The starting design is a 64-residue minibinder set against the endoribonuclease YbeY from Chloroflexota. All structures and binding effects here are computational predictions, with no experimental measurements behind them.

Target: MDIDNRTDLIDFIIDENRLHSISENILTHYFDTIPELSLSFITPREIQELNKTYRGYDEVTDVLTFPSDGEVDPETGKEYLGDILICVSRASEQAASSNHPLQNEIELLLIHGLLHLLGYDHSDESQKEEMWALQNEYLDLFNINLGRKPGEDLGY

Starting binder: SLLVKLMILFLRYLKENGMGNLVGKAKVRREEDGSVVVTFESDDYKYIITLDKDENLTIEKEEQ

The binder's first helix lays V4, M7, I8 and L11 across a surface that includes target I42, L50, T53, F66 and L85. Alongside, the backbone of binder G24 hydrogen-bonds to target T53, and that of V28 to target P67 and D69. Each round mutates the best binder so far, the template.

## Round 1: S1Y, L14G, G24S

S1 hydrogen-bonds through its backbone to target D4, L14 grazes target T53, and G24 pairs with that threonine's backbone. As a result of these mutations, much predicted affinity is lost. The variant has no reliable placement; glycine may loosen the helix, or serine may strain the loop.

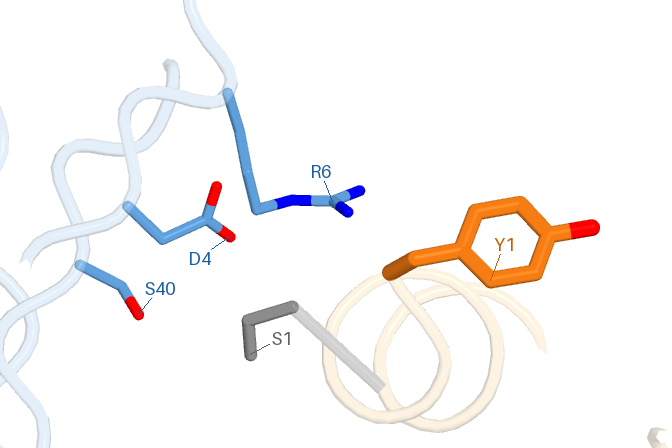
S1Y overlaid on the earlier pose near target D4, R6 and S40, with the old side chain gray, the new one orange and target residues blue. Only one of the repeated predictions is pictured each time, with dashes for its possible hydrogen bonds; the description keeps to bonds found in a majority of the models.

## Round 2: K25R, R30F

K25 has no lasting partner, while R30 hydrogen-bonds to target S38 and Y80 and forms a salt bridge with target D83. For this variant, computed affinity declines sharply. No dependable pose emerges, perhaps because phenylalanine brings neither charge nor a hydrogen-bond donor to this polar corner.

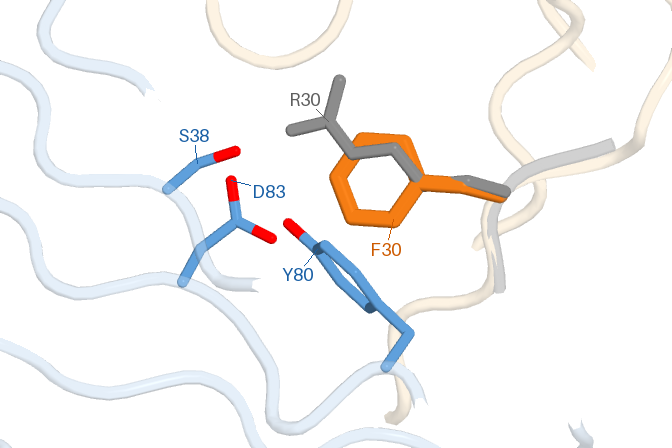
R30F overlaid on the earlier pose, with target S38, Y80 and D83.

## Round 3: K5R, R30K

K5 brushes target R6, and R30 engages target S38, Y80 and D83. This pair is predicted to bind far more tightly, and becomes the template. R5 finds no stable partner, and K30 keeps only the contact with target Y80. However, binder S1 now hydrogen-bonds to target D83, L3 reaches target F66, and L11 reaches target L50. The helix may seat better, though neither mutation can be credited alone.

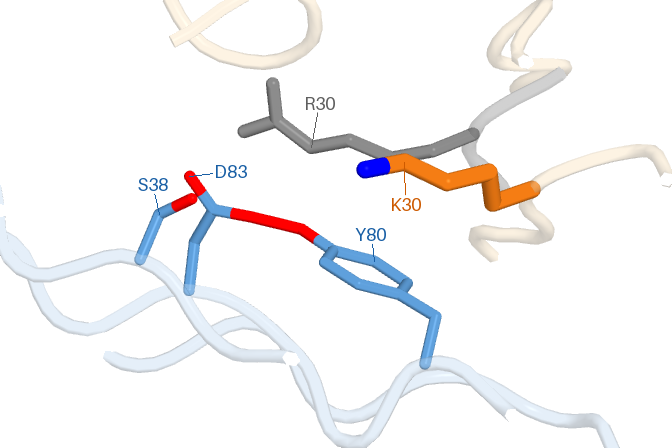
R30K with target S38, Y80 and D83.

## Round 4: L11M, L14M, K27T

L11 rests against target E49, L50 and T53, L14 skims target T53, and K27 lies along target D69. The modelled changes likely disfavor complex formation, and strongly. Both methionines keep their predecessors' contacts, but T27 hardly reaches target D69, and binder K15 loses a salt bridge to target E49. Removing a long, positive side chain beside an aspartate may contribute.

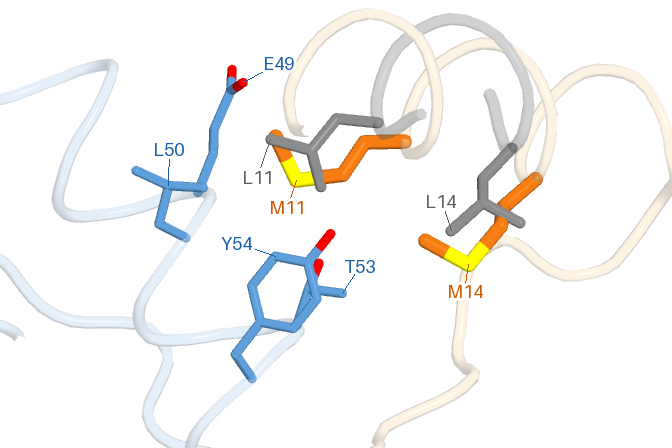
L11M and L14M with target E49, L50, T53 and Y54.

## Round 5: L22F, G24P

L22 lightly contacts target T53, whose backbone bonds to G24. Should these mutations be adopted, the target is expected to be held much more weakly. The binder finds no convincing position. Proline lacks an amide hydrogen and restricts the backbone, so it plausibly disrupts a loop that relies on glycine.

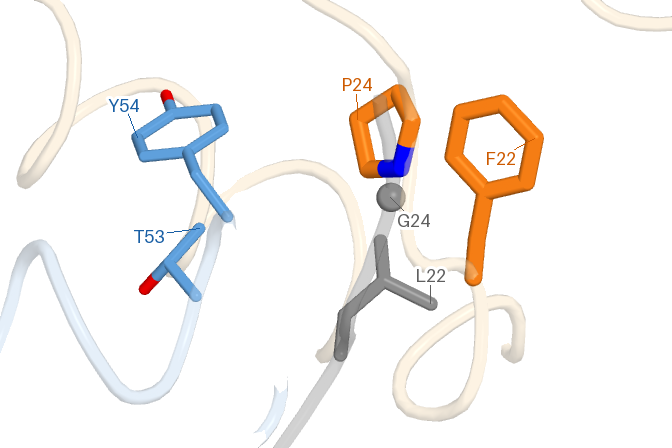
G24P and L22F with target T53 and Y54.

## Round 6: A26G, R29Y

A26 sits against target Y54, and R29 grazes target S68. Assuming the binder acquires both mutations, the modelled complex is far less stable. Y29 meets target E71, but G26 only skims target Y54 and F66, and binder V28 loses its backbone bond to target D69. Glycine may cost both a snug methyl group and some strand rigidity.

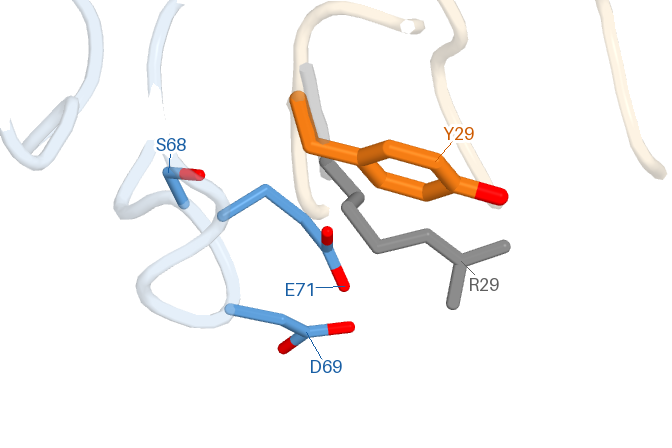
R29Y with target S68, D69 and E71.

## Round 7: I8V, R29K, F40D

I8 contacts target E46, R29 brushes target S68, and F40 leans on target T53 and Y54. With these substitutions, predicted affinity drops steeply. No trustworthy pose remains. I suspect F40D most, since it puts a charge where a hydrophobic ring sits, while the other changes are conservative.

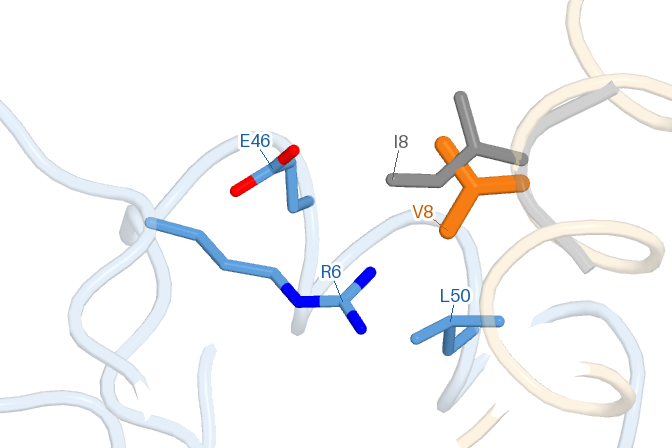
I8V with target R6, E46 and L50.

## Round 8: N21Y, L22Q, V28E

N21 hydrogen-bonds to target K52, L22 skims target T53, and V28 pairs with the backbone of target D69. For this variant, computed affinity falls a long way. Its placement is uncertain, but glutamate would probably be uncomfortable near the aromatic rings of target F66 and Y80 and the acidic target D83.

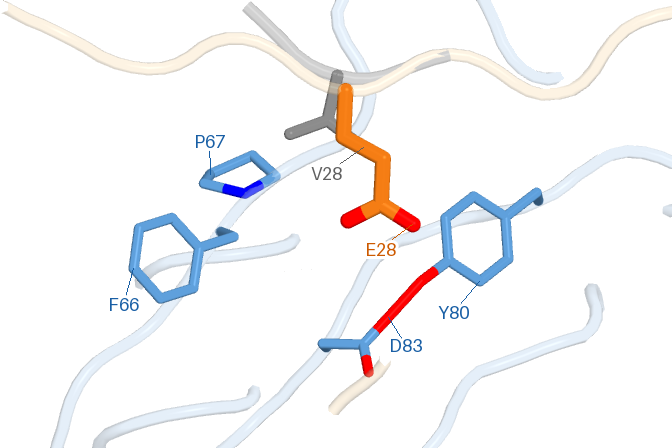
V28E overlaid on the earlier pose, with target F66, P67, Y80 and D83.

## Round 9: L11A, K25S

L11 spans target E49, L50 and T53, whereas K25 has no regular partner. The prediction flags this pair as probably far looser than the template. A11 retains only target T53, and S25 gains nothing. Binder K15 and N21 lose their links to target E49 and K52, and binder R5 approaches the like-charged target R6. These wider shifts may matter more than side-chain size at position 11.

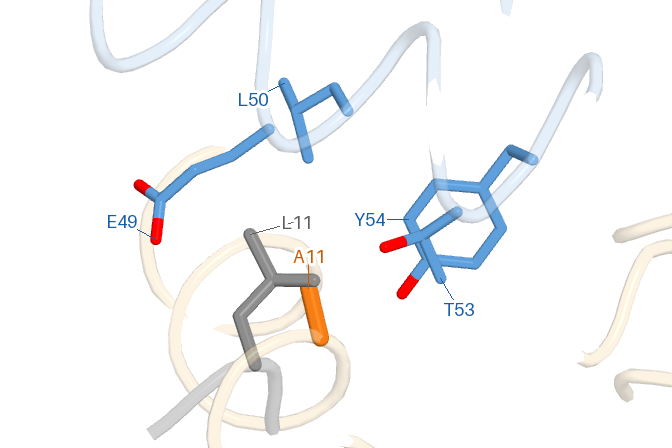
L11A with target E49, L50, T53 and Y54.

## Round 10: F10E, K30N, F40W

F10 grazes target Y54, K30 lies against target Y80, and F40 contacts target T53 and Y54. In the model, these mutations likely disfavor complex formation by a wide margin. The pose is unresolved, leaving the cause open: glutamate charges a hydrophobic site, asparagine shortens the reach, and tryptophan may crowd its neighbors.

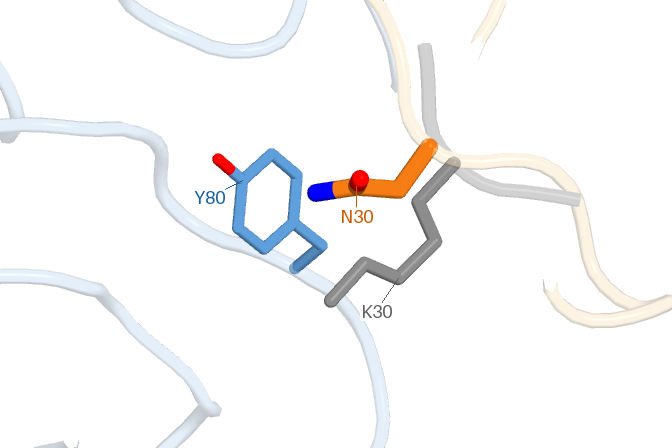
K30N overlaid on the earlier pose, with target Y80.

## Round 11: L11V, A26I, F40A

All three original residues face the target helix, L11 at E49, L50 and T53, A26 at Y54, and F40 at T53 and Y54. Should the substitutions be adopted, the predicted hold is much weaker. No credible arrangement is found. Enlarging A26 while removing the F40 ring may spoil the fit around target Y54.

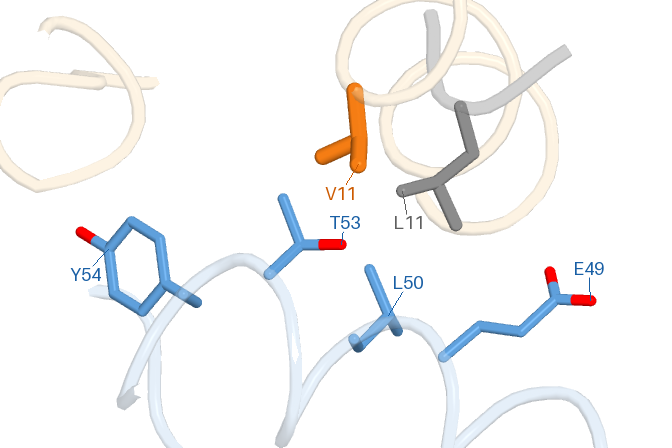
L11V with target E49, L50, T53 and Y54.

## Round 12: R5D, V23I, K25T

R5 and K25 lack stable partners, and V23 rests on target G56. Assuming the binder acquires these mutations, the modelled complex is more stable, so this becomes the template. D5 forms a salt bridge with target R6, I23 stays on target G56, and T25 brushes target Y54. Binder A26 also regains target F66. Charge complementarity is an attractive explanation, although R5D is not tested alone.

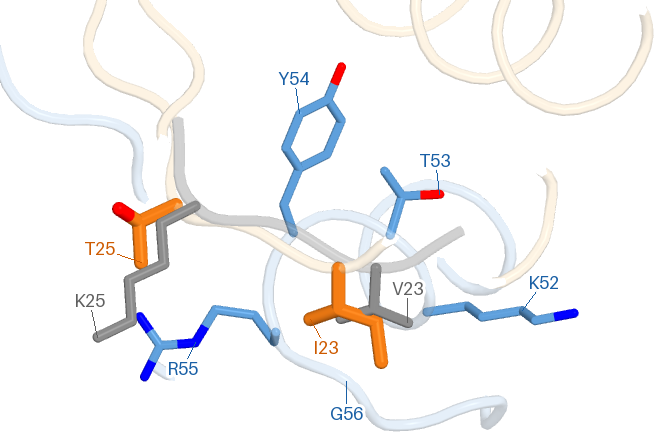
V23I and K25T with target K52, T53, Y54, R55 and G56.

## Round 13: L3F, I8L, N21V

L3 contacts target Y80 and D83, I8 contacts target E46 and L50, and N21 now only skims target K52. As a result of the three mutations, predicted affinity is lost. F3 exchanges target Y80 for F66 and L85, L8 keeps the same partners, and V21 grazes target K52, T53 and G56. Binder I23 leaves target G56 and G24 loses its backbone bond, suggesting a disturbed loop.

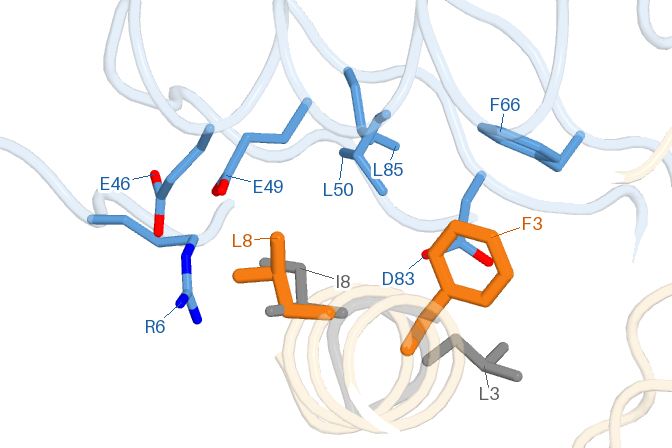
I8L and L3F with target R6, E46, E49, L50, F66, D83 and L85.

## Round 14: L3F, L22P

L3 lies against target Y80 and D83, and L22 brushes target T53. For this variant, computed affinity declines greatly. F3 again reaches target F66 and L85, and P22 still grazes target T53, but binder L11 loses target L50. The contacts explain little; proline may distort the binder's loop.

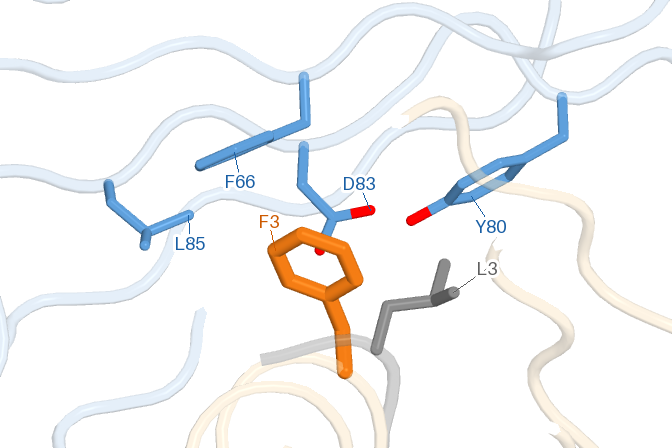
L3F with target F66, Y80, D83 and L85.

## Round 15: L3F, I8L

L3 meets target Y80 and D83, and I8 meets target E46 and L50. Predicted binding is about indistinguishable from the template's, and the template stays. F3 trades partners as before, and L8 stands in for isoleucine. This variant differs from round 13 only by lacking N21V, which implicates that mutation there. Less directly, it points to L22P in round 14.

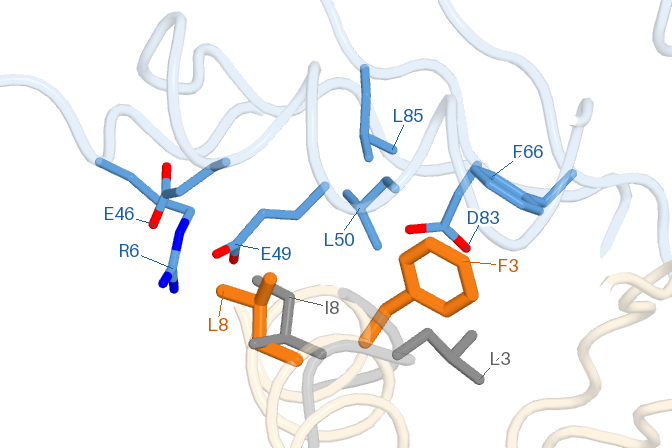
I8L and L3F with target R6, E46, E49, L50, F66, D83 and L85.

## Round 16: L11G, N17Q, Y47F

L11 covers target E49, L50 and T53, while binder N17 and Y47 make no persistent target contacts. These mutations likely leave modelled complex formation about unaffected, and are not carried forward. G11 merely skims target T53 and Y54, and Q17 and F47 remain unengaged. Binder F10 now rests on target Y54 and N21 bonds to target K52, perhaps compensating. Leucine at position 11 therefore seems dispensable in this setting.

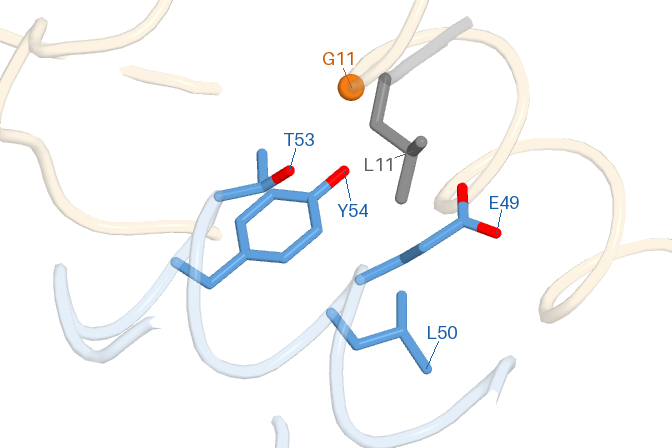
L11G with target E49, L50, T53 and Y54.

## Round 17: A26V, F40Y

A26 fits against target Y54 and F66, and F40 against target T53 and Y54. Should both mutations be adopted, the target is predicted to be held far more weakly. V26 keeps its partners, but Y40 disengages and binder G24 loses its backbone bond to target T53. The added bulk may pry apart a close-fitting region.

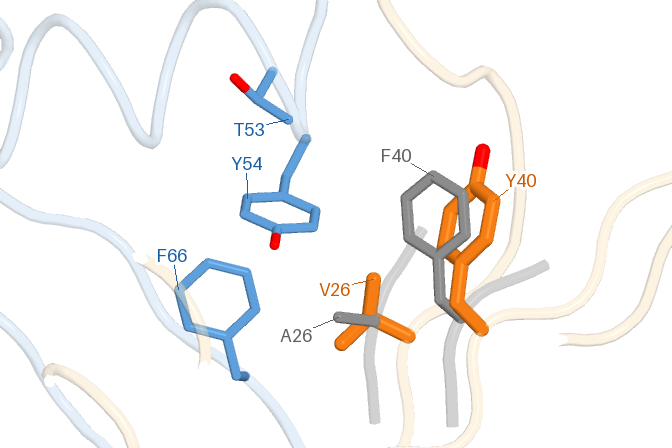
A26V and F40Y with target T53, Y54 and F66.

## What the target wants

The best design comes from round 12. It differs from the start by K5D, V23I, K25T and R30K, and is predicted to bind far better.

Final binder: SLLVDLMILFLRYLKENGMGNLIGTAKVRKEEDGSVVVTFESDDYKYIITLDKDENLTIEKEEQ

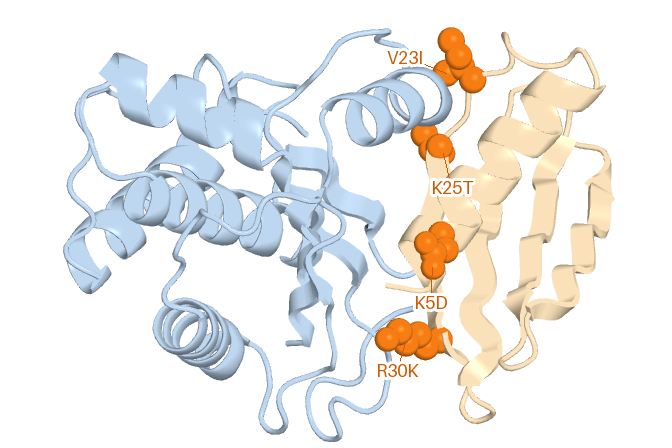
The final complex, with the target pale blue, the binder pale orange and side chains that differ from the start as orange spheres.

The predictions favor a hydrophobic helix face, with binder V4 on target L85, M7 on target Y54 and F66, and I8 on target L50. L3F with I8L is tolerated. L11 adds contact, but its mixed results show no simple size rule.

Beside the helix, they favor glycine at binder position 24 and valine at 28, preserving backbone bonds to target T53, P67 and D69, with a small alanine at 26 and phenylalanine at 40 against target Y54. Around the rim, the preferred design places binder D5 opposite target R6, R12 opposite target E49, K27 and R29 by target D69, and K30 along target Y80.

The changes to avoid are N21V, proline in the loop, and acidic residues at hydrophobic positions. Every variant altering binder L22, G24, A26 or F40 is predicted to bind far worse, though each carries other mutations too.